Researcher: The target is a ferritin-like domain-containing protein from Actinomycetes, possibly just one domain of it.

Its sequence is: MRQLLQQDTGDQPRREPPPTQPGRAMLVALQVALAGEHATSYAYGVLGARLTGPDRERARTAYDAHRVLRDRLDALVREHGGQPVVAAAAYELPFPVRTKADARRLAGRVEERTAAPYADLVAAATGPVHRFATTALRDAAVRAAGWRGETQPFPGLPERTRG

The starting nanobody is: EVQLVESGGGLVQPGGSLTLSCAASGFTFILAAMAWYRQAPGKKRELVAGIAPVIDPEFADSVKGRFTISRDNAKNSVYLQMNSLRAEDTAVYYCAAVDYSYGLLGLPDYWGQGTLVTVSS

Structure prediction before any mutation:
Amino acid sequence: MRQLLQQDTGDQPRREPPPTQPGRAMLVALQVALAGEHATSYAYGVLGARLTGPDRERARTAYDAHRVLRDRLDALVREHGGQPVVAAAAYELPFPVRTKADARRLAGRVEERTAAPYADLVAAATGPVHRFATTALRDAAVRAAGWRGETQPFPGLPERTRG
Amino acid sequence: EVQLVESGGGLVQPGGSLTLSCAASGFTFILAAMAWYRQAPGKKRELVAGIAPVIDPEFADSVKGRFTISRDNAKNSVYLQMNSLRAEDTAVYYCAAVDYSYGLLGLPDYWGQGTLVTVSS
Repeated sequence: MRQLLQQDTGDQPRREPPPTQPGRAMLVALQVALAGEHATSYAYGVLGARLTGPDRERARTAYDAHRVLRDRLDALVREHGGQPVVAAAAYELPFPVRTKADARRLAGRVEERTAAPYADLVAAATGPVHRFATTALRDAAVRAAGWRGETQPFPGLPERTRG
Repeated sequence: EVQLVESGGGLVQPGGSLTLSCAASGFTFILAAMAWYRQAPGKKRELVAGIAPVIDPEFADSVKGRFTISRDNAKNSVYLQMNSLRAEDTAVYYCAAVDYSYGLLGLPDYWGQGTLVTVSS
């Protein structure tokens, strides 16, 4: 099954509704992406402690990139009239991160998870925000592939091995 | 306390229709992606349909064109409309959520207890 959950979105009106306002949809997408960046920053803080050498450098570069994205999203939320969602004090990890292999595995999974909010933002945005989200989405995919040690895409459906 | 409460399961004839509902509480629903999974006896739990806060829904290939998914953010609810049901759709169906403000992985952070759908042969 593809990344259906992480890439899906929908605007289901409660009644015969007016079209969703573009500003509202984009603001929700910005907030979801910002929430994701908060969790990603926490994850990199945890996993970075388990890495050395080239993997540590990769993690540092990724961590810095995510902090820039977080700060940009915070600003975009404010620019569009929202109050940025705040980071939680801590986040529950999906598994213990004790080894270098665990850290690499967590890094890959957070990058894959981060992609879905940016796909939503691409769909909801225009102009500079759309370009920002497109770049962020592509960069997340590149980082996810880097942590897997391959250029292969996400696990494919039976009819495809590489897209 | 997070709760996902499914309802609407039951016995239905092949070719019939059924609507599943999931009422959510205890997290920021509008920022969450919602999904339906199913598990038939002896099989792995599989994703059936998902709906993110903004982007169009996605579906497993086996249900495309037969199932639709919708969400009502005012009622914190997600719905799975199942049409043209087949025997292979028989399973326990689970509501699930990815809470971007809490979890770290693409796997669902919260799960319901499930509702049984039986499609009689």

Where is the site?

Modeller: It spans target helices around A25 to A43 and R109 to A124, plus a loop from V85 to P94. Numbering is sequential along each chain, not by an antibody scheme. The structures, and every judgment that binding rises, falls or holds, are computed rather than measured.

Researcher: The start has no reliable pose, so contacts for its P57 in CDR2 and G103 in CDR3 are unknown. Might the P57->K/G103->E mutant be expected to bind more poorly?

Modeller: Yes, poorer binding is expected. Its pose is also uncertain, so contacts cannot explain why. The start remains the current lead.

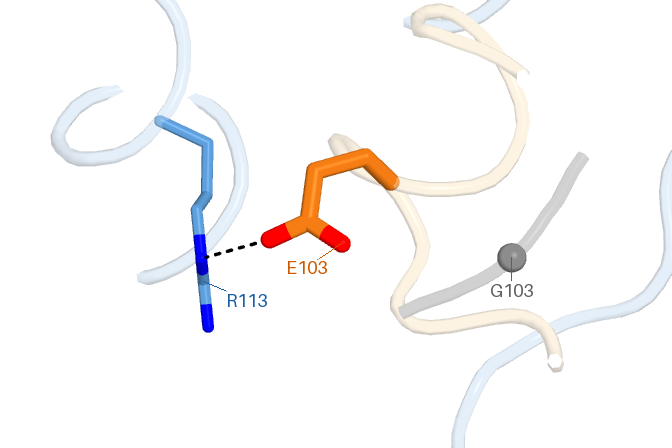
G103->E near target R113, with the old side chain gray, the new one orange and target residues blue. Only one of the repeated predictions is pictured each time, with dashes for its possible hydrogen bonds; the discussion ignores those that don't recur across predictions.

Researcher: V54, in CDR2, likewise has no assignable contacts. If we make V54->E/G103->S, do we lose affinity?

Modeller: Yes, predicted affinity falls. Again there is no trustworthy pose to interpret, and neither substitution is kept.

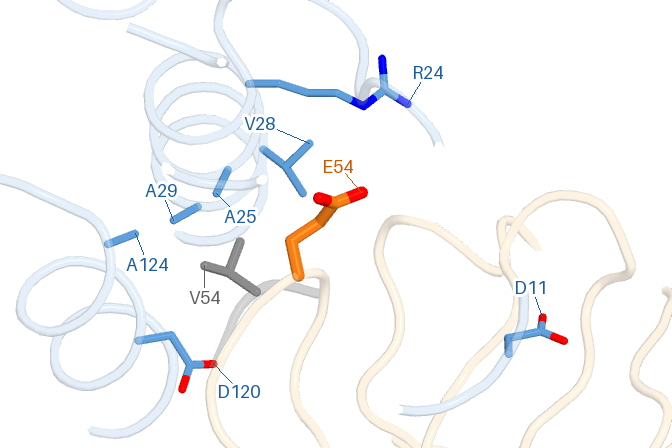
V54->E with target A25, V28, D120 and A124.

Researcher: Neighbouring I55 is equally hard to place. So if I introduce I55->G, does binding go down?

Modeller: No, it is predicted to go up, making this the current lead. G55 has no lasting target contact, so the benefit may come from removing a bulky, branched side chain that hindered CDR2.

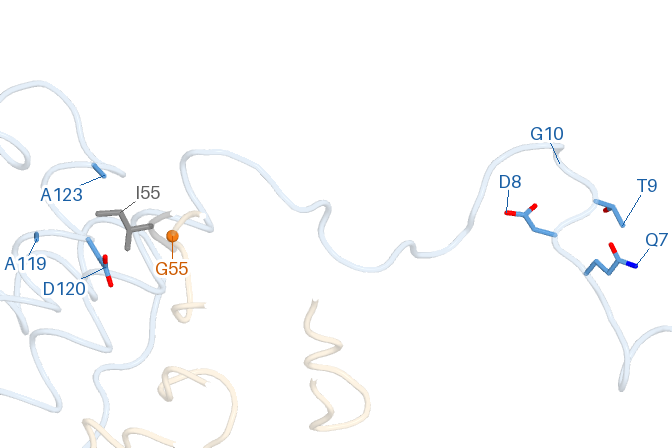
I55->G with target A119, D120 and A123.

Researcher: In CDR3, S101 grazes target A35 and Y91, and L107 grazes target R113. Which direction does binding move with S101->T/L107->F?

Modeller: Upward, in the prediction, and both are kept. T101 brushes target A35, while F107 has no stable contact. The binder repositions: L105 meets target V110, G106 replaces G103 in hydrogen bonding to target R113, and L104 leaves target A39 and Y91. The gain may reflect this resettling, and neither substitution can be credited alone.

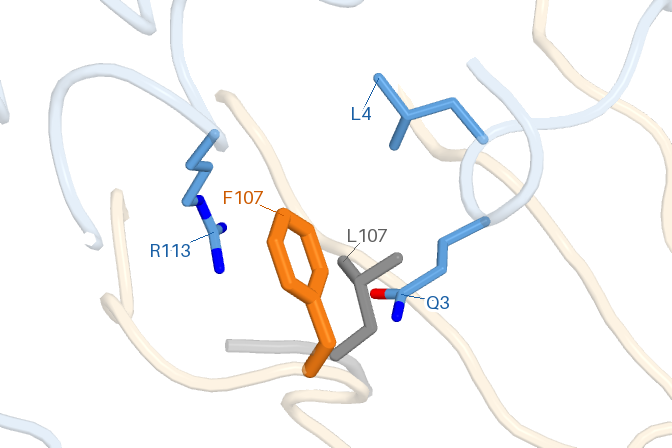
L107->F with target Q3, L4 and R113.

Researcher: G55 has no regular partner, and Y102 in CDR3 only skims target A88, A90 and Y91. Is binding diminished in the G55->S/Y102->S mutant?

Modeller: No; predicted binding is greatly enhanced, and this becomes the current lead. S55 rests against target D120, hydrogen bonding through both backbone and side chain. In the shifted pose, V54 adds a backbone hydrogen bond to that aspartate and contacts target A124. Y100 settles against target R113, though L105 leaves target V110. A small hydroxyl group suits a carboxylate and plausibly anchors CDR2, but Y102->S may contribute too.

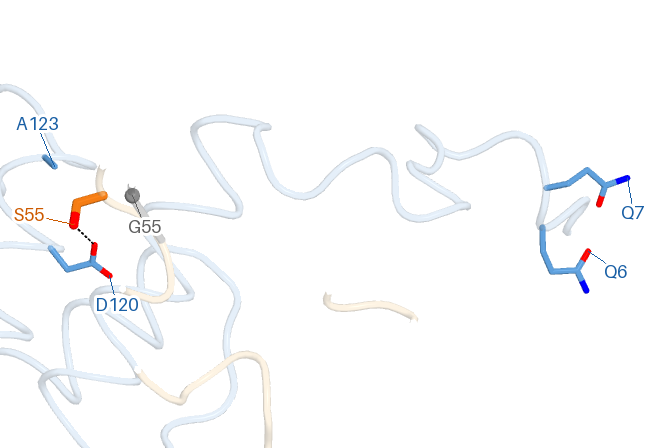
G55->S with target D120 and A123.

Researcher: S55 now holds target D120, while T101 just reaches target A35. Might S55->I/T101->D be expected to bind more poorly?

Modeller: Yes, far poorer binding is expected. I55 lies against target A119, D120 and A123, keeping the backbone hydrogen bond but lacking the hydroxyl's. D101 finds no steady partner, and the pose moves, bringing L105 onto target Y91. Extra nonpolar contact may be a poor trade for that polar bond, although the new charge could also be responsible.

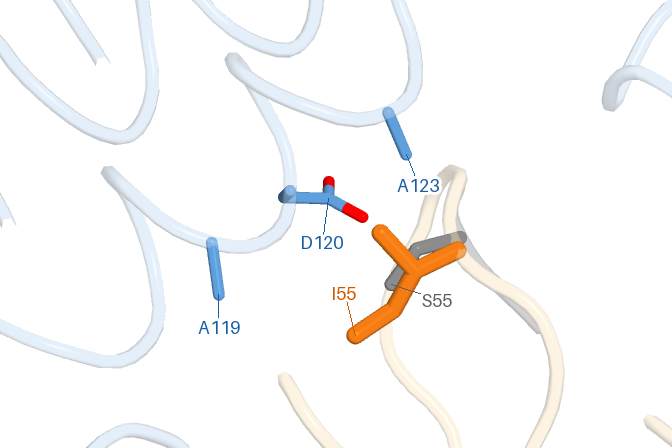
S55->I with target A119, D120 and A123.

Researcher: In the current lead, G103 hydrogen bonds backbone to backbone with target E92. So if I introduce G103->H, does binding go down?

Modeller: Yes, modelled binding drops sharply. H103 hydrogen bonds to target E92, but the backbone pairing is gone. As the binder shifts, L104 gains target A39, A43 and L93, while V54 and S55 lose their backbone bonds to target D120 and V54 leaves target A124. A side chain here seems to disturb even the CDR2 contacts.

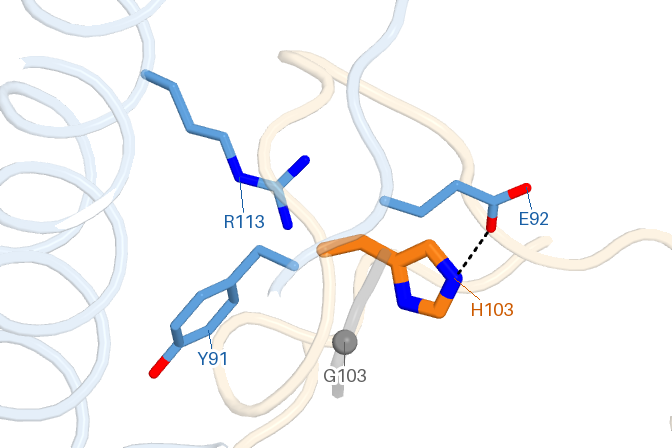
G103->H with target Y91, E92 and R113.

Researcher: Besides that G103 pairing, the current lead has F107 lying against target P94, R109 and R113. Which direction does binding move with G103->K/F107->D?

Modeller: Steeply downward, by prediction. K103 only brushes target A39, Y91, E92 and R113, and D107 scarcely reaches target R109. The pose changes, with L104 trading target E92 for A39, A43 and V110, while V54 and L105 lose some packing. Aspartate might seem suited to arginines, but probably cannot replace a ring's broad surface. Losing the glycine could also explain the fall.

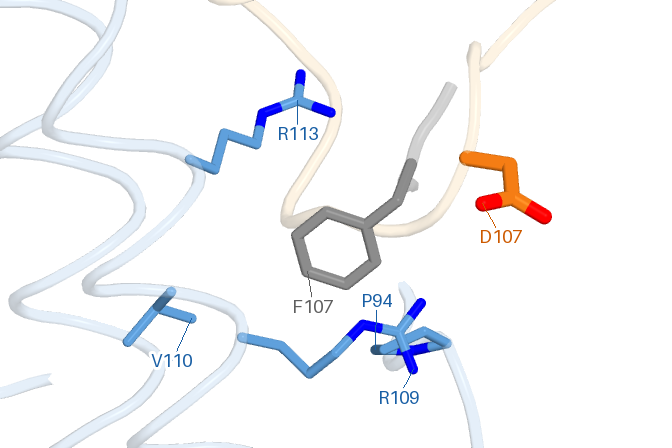
F107->D with target P94, R109, V110 and R113.

Researcher: S102 makes only glancing contact with target A88 and Y91. Is binding diminished in the S102->T mutant?

Modeller: Yes, computed binding is diminished, so serine stays. T102 skims the same residues plus target R113, and L105 moves onto target Y91 as the pose shifts. These contacts don't explain the loss; perhaps branching alters the loop's shape.

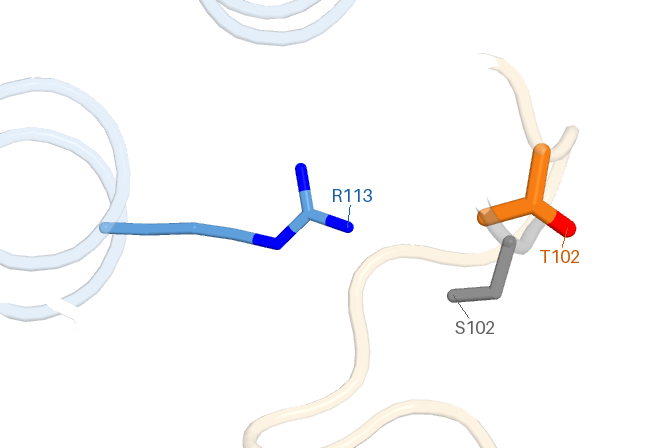
S102->T with target R113.

Researcher: In CDR1, L31 sits against target V28 and V32. If we make L31->F, do we lose affinity?

Modeller: No, we are predicted to gain it, and this becomes the current lead. With the pose adjusted, F31 keeps both valines and adds target Q31. The larger ring probably covers this mostly nonpolar helix face more fully.

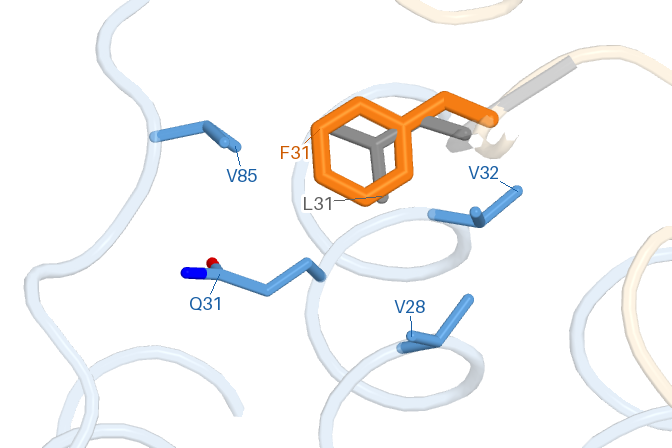
L31->F with target V28, Q31, V32 and V85.

Researcher: F59 in CDR2 has no consistent target contact, and G103 still pairs with target E92. Might F59->V/G103->M be expected to bind more poorly?

Modeller: Yes, poorer binding is expected. M103 retains the backbone bond, V59 grazes target F154, and the altered pose gives framework E46 a salt bridge with target R160. The contacts offer no clear cause. Methionine may restrict a loop that needs glycine's flexibility, but its effect cannot be separated from valine's.

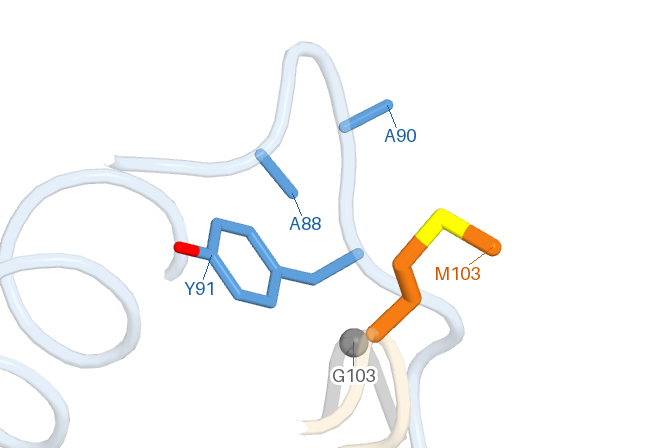
G103->M with target A88, A90 and Y91.

Researcher: In CDR3, D99's backbone hydrogen bonds to target R113. Y100 bonds to that arginine's backbone and nestles among target V32, R113 and P117. If we make D99->S/Y100->I, do we lose affinity?

Modeller: Yes, predicted affinity falls a long way, and the binder can no longer be placed reliably. Isoleucine lacks tyrosine's ring and hydroxyl, and serine removes a negative charge near the arginine. Either could undermine the interface.

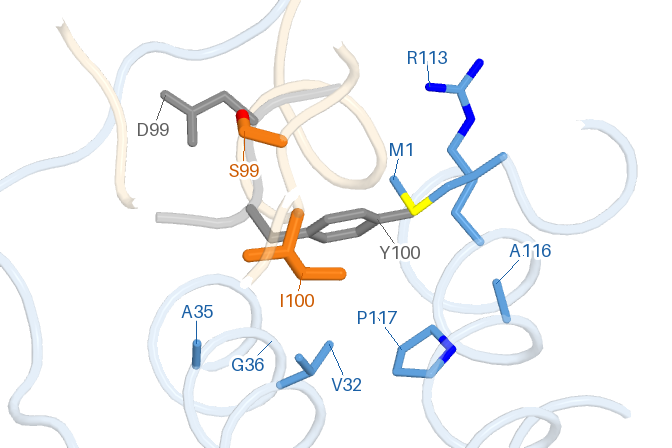
D99->S/Y100->I with target V32, R113, A116 and P117.

Researcher: Back to F59, which has no settled partner on the target. If I introduce F59->Y, does binding go down?

Modeller: No, it should hold about steady, according to the prediction. Y59 makes no lasting contact either, so the added hydroxyl probably has little to do. The current lead keeps F59.

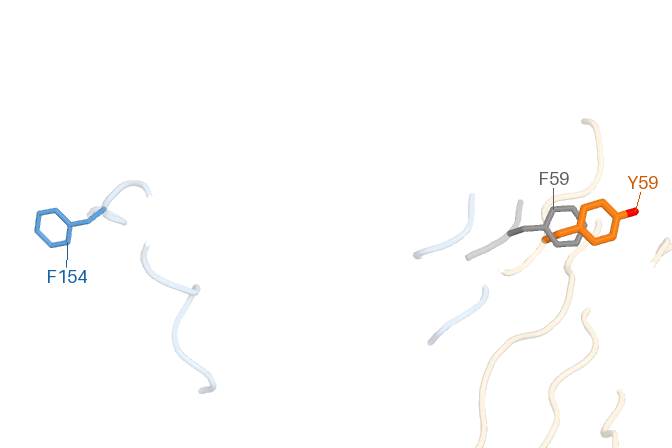
F59->Y with target F154.

Researcher: V54 fits against target A25, D120 and A124, with a backbone hydrogen bond to the aspartate. Which direction does binding move with V54->S?

Modeller: Downward, as modelled. S54 keeps that bond and adds a side-chain one to target D120, which the binder's A52 now also touches. However, the packing against both target alanines disappears, and S55 loses its hold on the aspartate. The serines may compete for one partner, whereas valine complements its neighbour.

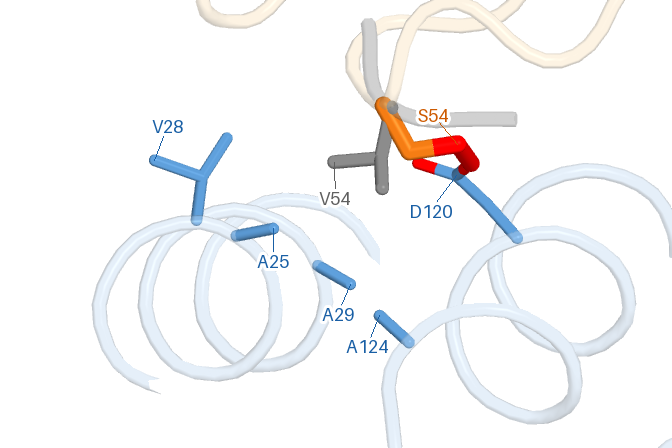
V54->S with target A25, D120 and A124.

Researcher: L105 in CDR3 leans on target A39 and Y91. Is binding diminished in the L105->R mutant?

Modeller: No, predicted binding is essentially undiminished. R105 lies along target E92, forming a salt bridge and a backbone pairing. The pose shifts: G103 switches its bond from target E92 to R113, L104 moves from target E92 to A39, and P53 meets target V32. Gains and losses seem to cancel, and L105 stays.

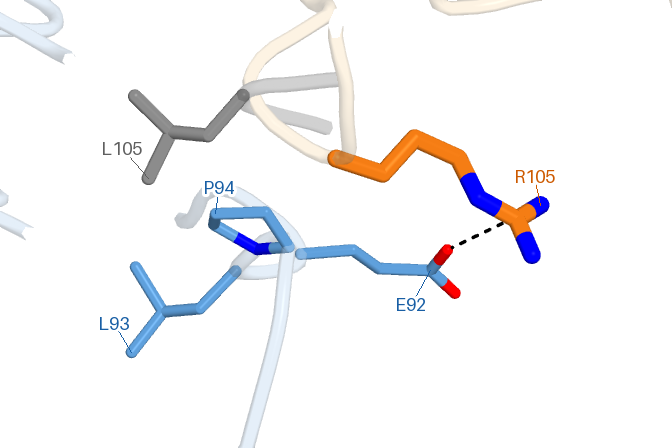
L105->R with target E92, L93 and P94.

Researcher: Which design is best overall?

Modeller: The one carrying L31->F/I55->S/S101->T/Y102->S/L107->F. It has a confidently modelled interface and is predicted to bind far better than the start.

Its sequence is: EVQLVESGGGLVQPGGSLTLSCAASGFTFIFAAMAWYRQAPGKKRELVAGIAPVSDPEFADSVKGRFTISRDNAKNSVYLQMNSLRAEDTAVYYCAAVDYTSGLLGFPDYWGQGTLVTVSS

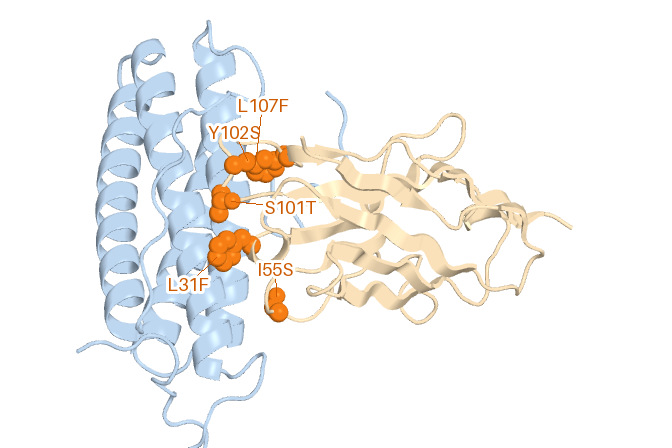
The whole final complex, target pale blue and binder pale orange, with side chains that differ from the start as orange spheres.

Researcher: What does this target want from a binder?

Modeller: The predictions favor an aromatic ring at binder position 31 against target V28, Q31 and V32. In CDR2, they favor nonpolar V54 against the target alanines, beside a small hydrogen-bonding S55 for target D120.

In CDR3, they favor surrounding target R113 with the rings of Y100 and F107, backbone hydrogen bonds from D99 and G106, and a salt bridge from D109. G103 and L104 engage target E92, and serine is preferred to threonine at binder position 102. Position 105 accepts leucine or arginine, and 59 phenylalanine or tyrosine.

They argue against isoleucine at 55, serine at 54 and replacing G103, though only histidine appears there as a lone substitution. Disturbing D99 and Y100, or placing aspartate at 101 or 107, also looks unfavorable, but that evidence comes only from paired substitutions.